# Side-chain changes in a minibinder against a DUF559 protein

A glutamate on a strand, followed directly by a methionine and a valine, marks the binding site on this DUF559 domain-containing protein from Sphingomonadales. Helices and loops make up the rest of the site. The binder is a 94-residue helical protein. All structures and binding outcomes described here are computed predictions, not measurements.

Target sequence: MSLPEVRLWRELRGSDLRFRRQHPAGPFVLDFYCPAAKLAIEVDGIAHDMGARSLRDEERSAFLKRRGIEMVRIAAGDVLKAPATVAEAIVAVCCERYG

Starting binder: QNKFNLSPATQMRIIIILQQIYYRLKNGESSEKDKKIVERLIKEVEKSKGISKEFEKEFKKFQKQFKKYQKSGGSEKDAKKLIKIIEKLIKLLQ

Predicted complex (target, then binder):
């Protein structure tokens, strides 16, 4: 796991919700996943092959949609600046979906 | 100082709610949940003290376009317009 992912995981594992890291979803691996809320969380790093990733991103979205899984994307820089704040915002979205 | 004078916490909550709406639009999701999510977004933006004038102008476009999207029953045309507005809103916060 990357440094932003390690920092975010430390905050997510301390919450009342169960998160899974590096969660397999068919041919894809989700950075984080909350089963109760059916929410996937992707931490975006700096990438120089954005075009190819964009096509695979559409395939992943369709796969997740069929399973009722929604996804949020968070910039790695935002996680590094304030990992606890990012985790709190993710938990809030999960709670809205779960409850 | 940053350009927006937004607290990091407020900025992050707004970005994540915008990402939630963006993903739903990209997947063609349309339901009463959209209204509640957008209401939460509006509440976060109204609580903010450091919103730039450019963000505020684009956010007004978002609110107007969301009403059109709801009136059309979640049409693909209106969804595509919302997607472009959300992309700009996220860029203005980053």
């Amino acid at each position: 796991m990357s440094l932003p992912e390690v920092r975010l995981w430390r905050e997510l594992r301390g919450s009342d919700l169960r998160f899974r890291r590096q969660h397999p979803a068919g041919p894809f691996v989700l950075d984080f996943y909350c089963p109760a809320a059916k929410l996937a969380i992707e931490v975006d790093g700096i990438a120089h092959d954005m075009g190819a990733r964009s096509l695979r991103d559409e395939e992943r979205s369709a796969f997740l949609k069929r399973r009722g899984i929604e996804m949020v994307r968070i910039a790695a820089g935002d996680v590094l600046k304030a990992p606890a704040t990012v985790a709190e915002a993710i938990v809030a979205v999960c709670c809205e979906r779960y409850g | 100082q940053n350009k927006f004078n937004l607290s990091p916490a407020t900025q992050m909550r707004i970005i994540i709610i915008l990402q939630q709406i963006y993903y739903r639009l990209k997947n063609g999701e349309s339901s009463e949940k959209d209204k509640k999510i957008v209401e939460r977004l509006i509440k976060e933006v109204e609580k903010s003290k450091g919103i730039s004038k450019e963000f505020e102008k684009e956010f007004k476009k978002f609110q107007k376009q969301f009403k059109k999207y709801q009136k059309s029953g979640g049409s693909e045309k209106d969804a595509k317009k919302l997607i472009k507005i959300i992309e700009k809103l996220i860029k203005l916060l980053q």

Each mutant is compared with the baseline, the best design up to that point.

## The first helix and the target's strands

The first mutant is Gln20→Glu/Asn27→Tyr. Binder Gln20 hydrogen-bonds to target Glu96, while Asn27 rests against target Lys65 and makes a backbone hydrogen bond to it. With this pair included, the binder is predicted to underperform the baseline. No reliable complex emerges. Charge repulsion from Glu96 or crowding by the tyrosine could be responsible.

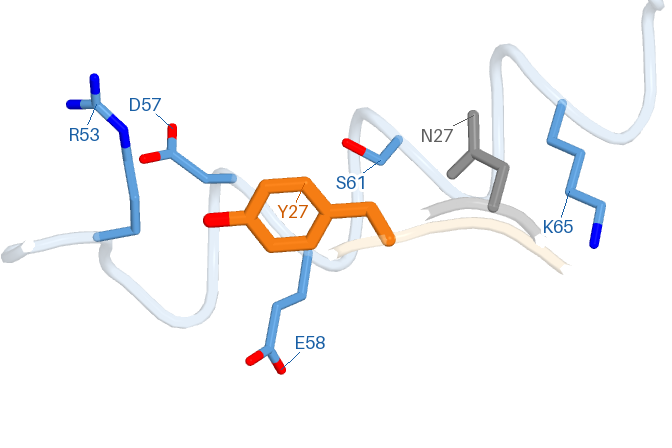
Asn27→Tyr near target Arg53, Ser61 and Lys65, with the old side chain gray, the new one orange and target residues blue. The close-ups each come from a single predicted structure, whose polar contacts are dashed; the text goes by what most predictions agree on, which may be fewer bonds.

Tyr23→His replaces a ring that lies against target Ser61, Ile69, Glu70 and Met71 and hydrogen-bonds to the backbones of Ser61 and Ile69. The change tends to worsen modelled binding, leaving the binder's position uncertain. Histidine is shorter and probably cannot cover the same surface or reach those backbones.

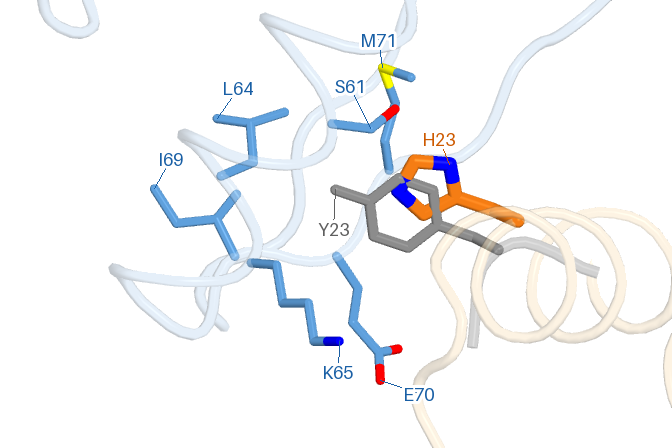
Tyr23→His near target Ser61, Ile69, Glu70 and Met71.

Ile16→Leu/Gln19→Val alters the middle of the helix. Ile16 touches target Ile74 and Ala89; Gln19 touches Val72 and Arg73, hydrogen-bonding to the latter's backbone. This variant is predicted to bind worse and finds no dependable pose. Leucine's different branching or valine's short reach may spoil the fit.

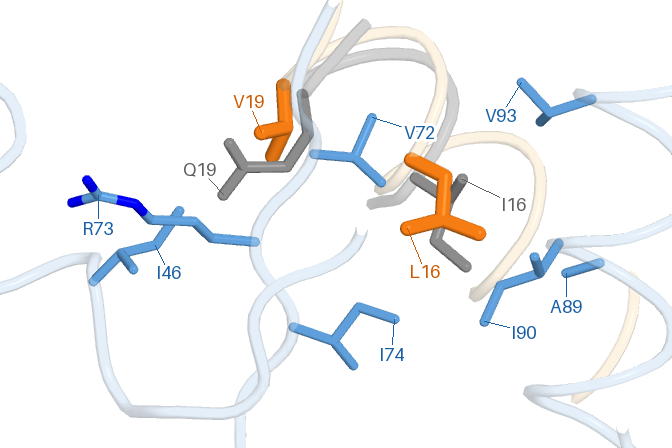
Ile16→Leu/Gln19→Val near target Val72, Arg73, Ile74 and Ala89.

Met12→Arg exchanges a side chain nestled against target Asp78, Thr85 and Val86. The computed interface is likely poorer than the baseline's, with no clear docking. Although Asp78 offers an opposite charge, the patch around Val86 seems to need nonpolar packing.

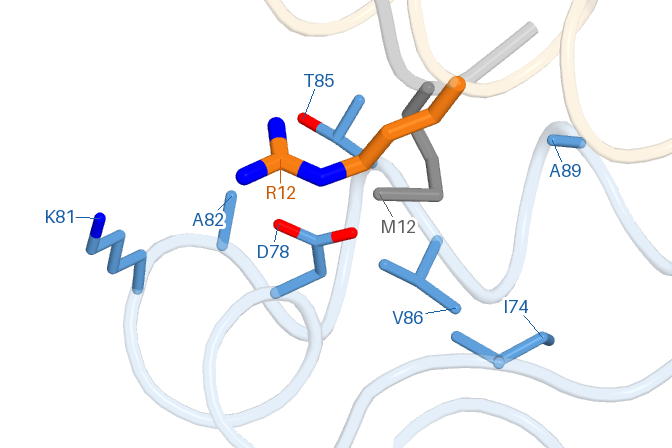
Met12→Arg near target Asp78, Thr85 and Val86.

## Around target Glu96 and Lys65

Ile17→Arg puts a charge where the binder has no stable contact. It is expected to leave affinity about intact, so the baseline stays. Arg17 forms a salt bridge with target Glu96, but the pose shifts. Binder Pro8, Met12 and Ile16 gain contacts, while Met12 leaves Thr85 and Tyr23 loses Ile69's backbone and Glu70. The gains and losses may cancel.

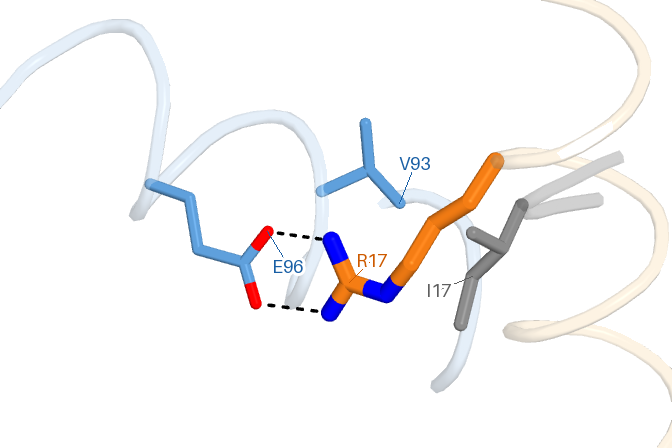
Ile17→Arg near target Val93 and Glu96.

Met12→Ser/Tyr23→Phe/Ile37→Tyr alters the contacts at the Val86 patch and beside Met71, plus a second-helix residue that only grazes target Glu96. The predicted effect is a decrease in binding, without a trustworthy pose. Serine gives up nonpolar surface and phenylalanine lacks the hydrogen-bonding hydroxyl, but the three changes cannot be separated.

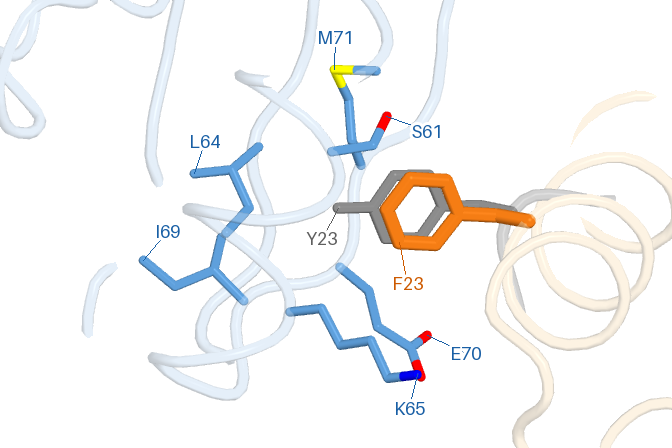
Tyr23→Phe near target Ser61, Ile69, Glu70 and Met71.

Gln20→Met/Glu29→Leu replaces the hydrogen-bond partner of target Glu96 and a loop residue that skims Lys65. With both present, predicted binding tracks the baseline closely, and neither is kept. Met20 lies against target Val93 and Arg97, Leu29 meets Lys65, and Met12 loses Thr85. New packing may compensate for the missing hydrogen bond.

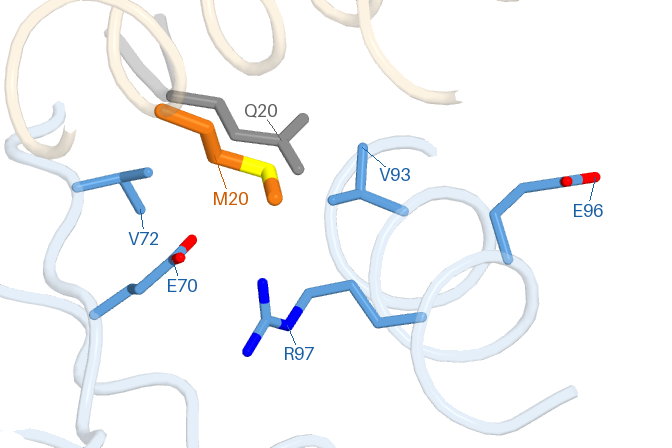
Gln20→Met near target Val93, Glu96 and Arg97.

Ile16→Tyr/Gly28→Glu enlarges the residue facing target Ile74 and Ala89 and a loop glycine at the fringe of Lys65. The pair tends to weaken computed binding, and the complex is poorly defined. Tyrosine may be too bulky, or the loop may need glycine's flexibility.

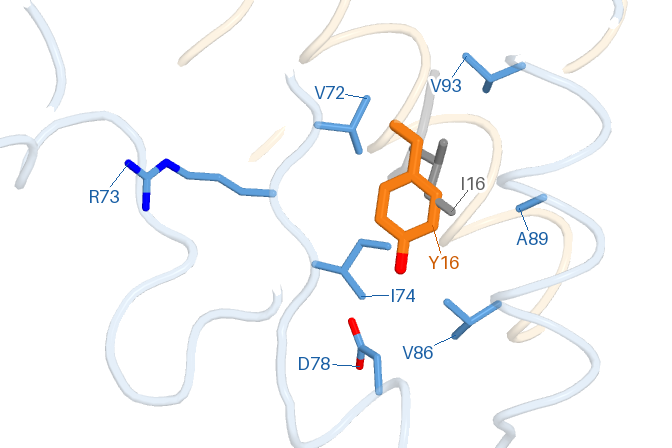
Ile16→Tyr near target Val72, Ile74, Ala89 and Val93.

## The margins and the second helix

Ala9→Gly removes a methyl group that brushes target Thr85. The variant is predicted to bind about equally and is not retained. Gly9 remains marginal, suggesting that the methyl contributes little. Binder Tyr23 loses its hydrogen bond to Ile69 at no evident cost.

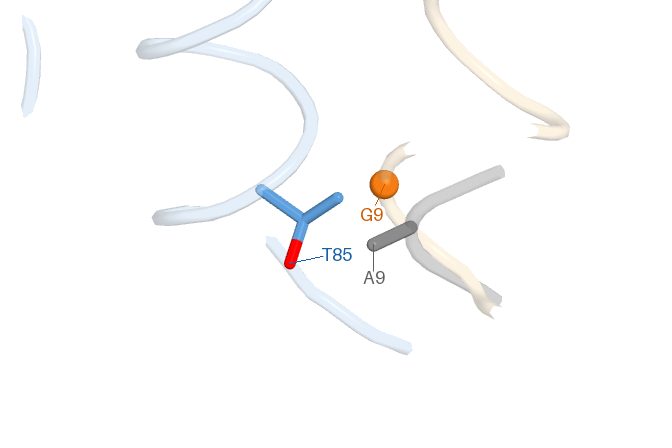
Ala9→Gly near target Thr85.

Arg24→Leu/Gly28→Ala/Arg40→Tyr replaces the glycine near target Lys65 and two arginines. Arg24 forms a salt bridge with target Glu70, though it lies close to the like-charged Arg97, and Arg40 forms one with Glu96. The modelled interface is likely worse, and its geometry is unresolved. Losing the salt bridges is a plausible cause.

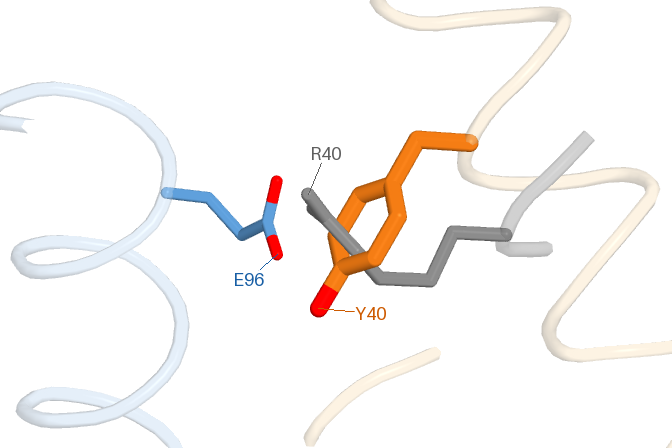
Arg40→Tyr near target Glu96.

Asn27→Asp swaps an amide for an acid at the contact with target Lys65. It is expected to lower affinity, and no convincing pose remains. The earlier contacts do not explain this, since a nearby lysine might seem to suit aspartate. The amide's ability to donate hydrogen bonds may matter.

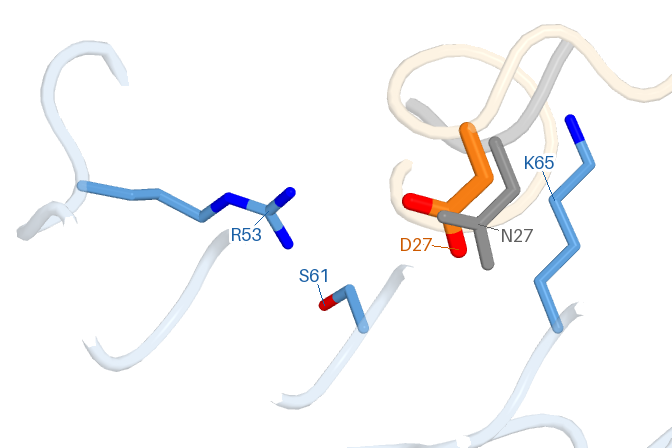
Asn27→Asp near target Arg53, Ser61 and Lys65.

Met12→Ser/Asn27→Glu/Arg40→Ile alters the binder's contacts with target Val86, Lys65 and Glu96 together. Predicted binding decreases, with no settled placement. Reduced packing, an acid at position 27 and a lost salt bridge could each contribute.

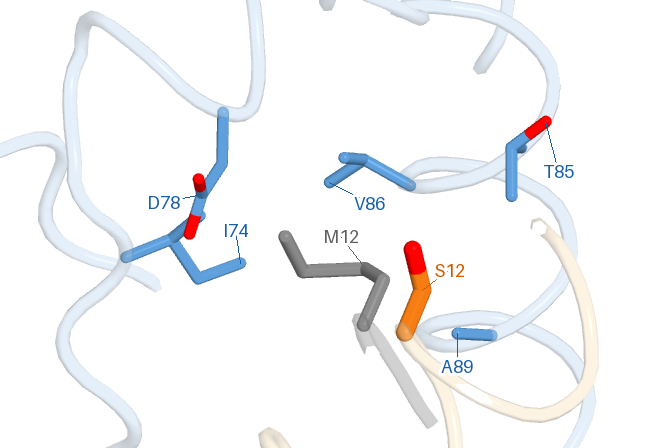
Met12→Ser near target Asp78, Thr85 and Val86.

Ile16→Met/Arg24→Lys/Arg40→Lys preserves nonpolar character opposite target Ile74 and positive charge opposite Glu70 and Glu96. As long as this set is included, the binder is predicted to fall below the baseline. It cannot be placed with confidence, which suggests that shape matters at one or more of these positions.

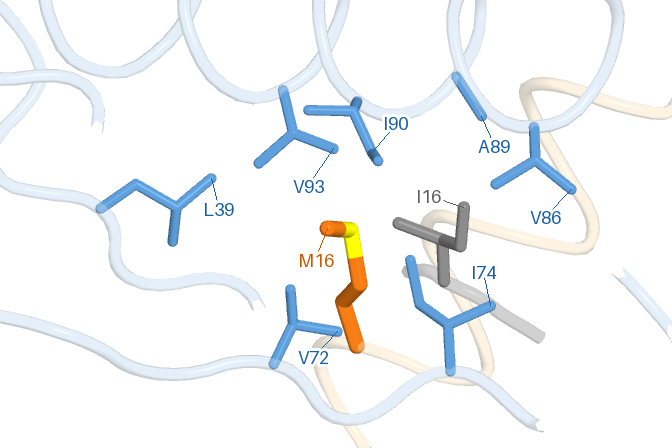
Ile16→Met near target Val72, Ile74, Ala89 and Val93.

Gln20→Ala/Arg40→Asn shortens both the hydrogen-bonding and the salt-bridging partner of target Glu96. This tends to worsen modelled binding, and the docking becomes unreliable. The shorter side chains probably leave Glu96 unpaired, with no added packing in return.

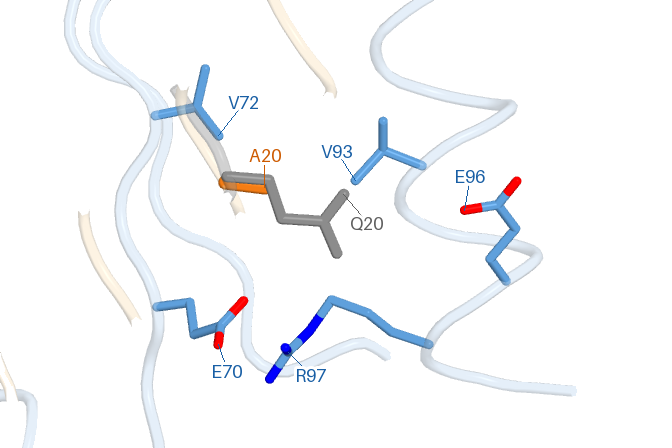
Gln20→Ala near target Val93, Glu96 and Arg97.

## Along the target helix bearing Ala89

In Arg13→Ile/Gln19→Glu/Lys26→Arg, the original Arg13 only grazes target Ala89, Gln19 engages Val72 and Arg73, and Lys26 has no lasting contact. The variant is predicted to bind far better and becomes the baseline.

Ile13 packs against target Ala89 and Ala92. Glu19 keeps Val72 but loses Arg73, and Arg26 shows no consistent contact in this model. Elsewhere in the binder, Met12 trades Thr85 for Ala89, Ile16 reaches Val72 and Gln20 hydrogen-bonds to Glu70, while Tyr23 loses its bond to Ile69 and Asn27 its packing on Lys65. Nonpolar cover for the two alanines is a reasonable explanation, but no mutant isolates Ile13.

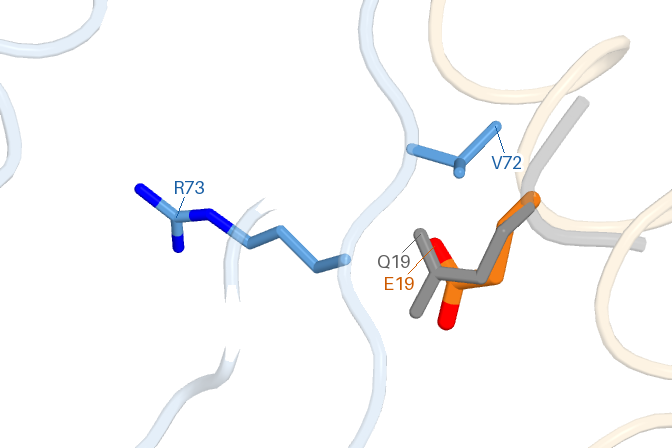
Gln19→Glu near target Val72 and Arg73.

Met12→Ile replaces a residue that now touches target Asp78, Val86 and Ala89. The computed interface is far worse than the baseline's. Ile12 contacts Asp78, Thr85 and Val86, but binder Ile13 loses Ala92, and Ile16 loses Val72 and Ile90. Branching near the backbone probably keeps the helix from seating as it does with flexible methionine.

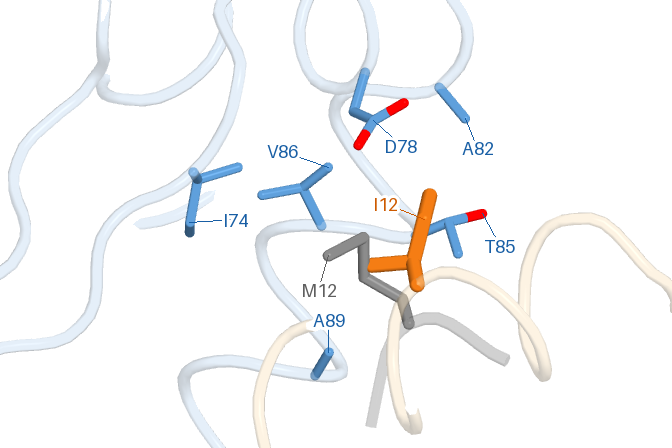
Met12→Ile near target Asp78, Thr85, Val86 and Ala89.

Ala9→Lys/Glu29→Leu changes a residue at the fringe of target Thr85, Glu88 and Ala89, and one now resting on Lys65. The pair is expected to raise affinity and is carried forward. Lys9 lies against Glu88 and Leu29 retains Lys65, although Ile16 loses Val72 and Asn27 loses its backbone bond to Lys65. Charge complementarity with Glu88 may help, though no salt bridge is seen and neither change is tested alone.

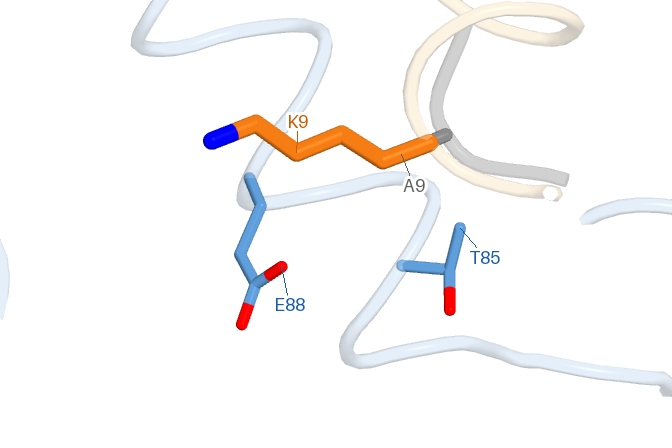
Ala9→Lys near target Thr85 and Glu88.

## The two ends of the first helix

Arg26→Gln/Leu29→Trp replaces the leucine on target Lys65 and an arginine that, in this baseline, touches the like-charged Arg53 and makes a backbone hydrogen bond with it. Predicted binding is essentially unchanged, so the baseline stands. Gln26 keeps the hydrogen bond, Trp29 spreads across Lys65, Gly68, Ile69 and Glu70, and binder Asn27 and Gly28 gain backbone bonds to Lys65. These added contacts may be too exposed to contribute much.

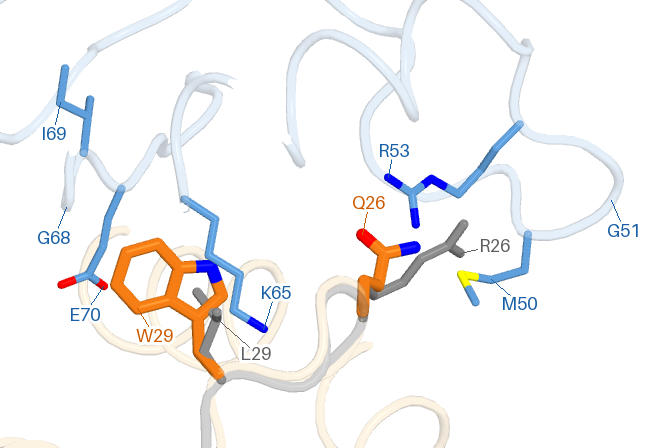
Leu29→Trp/Arg26→Gln near target Arg53, Lys65, Ile69 and Glu70.

Gln11→Arg lengthens a residue with no regular target contact. With it included, the binder is predicted to outbind the baseline, and the change is kept. Arg11 forms a salt bridge with target Asp78, Ile16 regains Val72, and Met12 loses Ala89. Position 11 apparently lets arginine reach Asp78 while methionine stays on Val86.

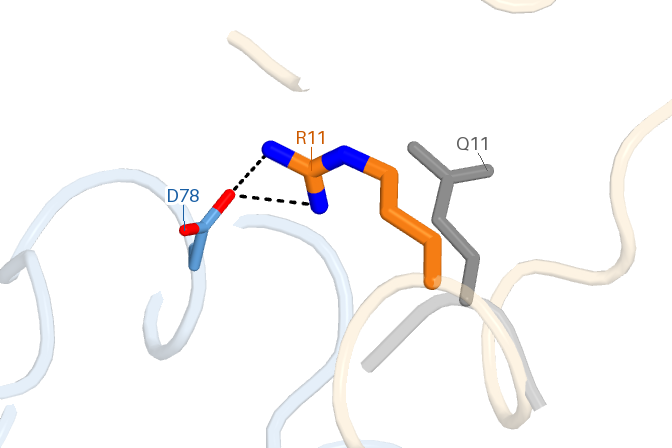
Gln11→Arg near target Asp78.

## The complete interface

The best design carries Ala9→Lys/Gln11→Arg/Arg13→Ile/Gln19→Glu/Lys26→Arg/Glu29→Leu. It is predicted to bind far better than the starting binder, with a confidently modelled interface.

Final binder: QNKFNLSPKTRMIIIIILEQIYYRLRNGLSSEKDKKIVERLIKEVEKSKGISKEFEKEFKKFQKQFKKYQKSGGSEKDAKKLIKIIEKLIKLLQ

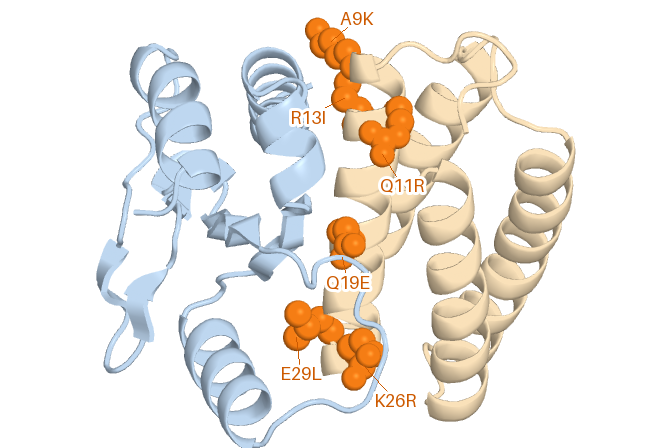
The final complex, with the target pale blue, the binder pale orange and side chains that differ from the start as orange spheres.

The predictions favor a nonpolar core on the binder's first helix: methionine at 12 against target Val86, isoleucine at 13 over Ala89 and Ala92, and isoleucine at 16 among Val72, Ile74, Ala89, Ile90 and Val93. Further along, they favor tyrosine at 23 against Glu70 and Met71, and asparagine at 27, which in the final model hydrogen-bonds to Arg53 and Ser61. Binder Tyr22, Glu87 and Ile90 also cover target Met50.

Around this core, the favored design sets positive side chains against the target's acids: Lys9 at Glu88, Arg11 at Asp78, Arg24 and Lys33 at Glu70, and Arg40 at Glu96. Only Arg11 among these is tested alone.

The predictions argue against arginine or isoleucine at 12, histidine at 23 and aspartate at 27. Replacements at 16, 24 and 40 also fare poorly, though always alongside other changes. Extra contacts from Arg17 or Trp29 come with no clear predicted gain.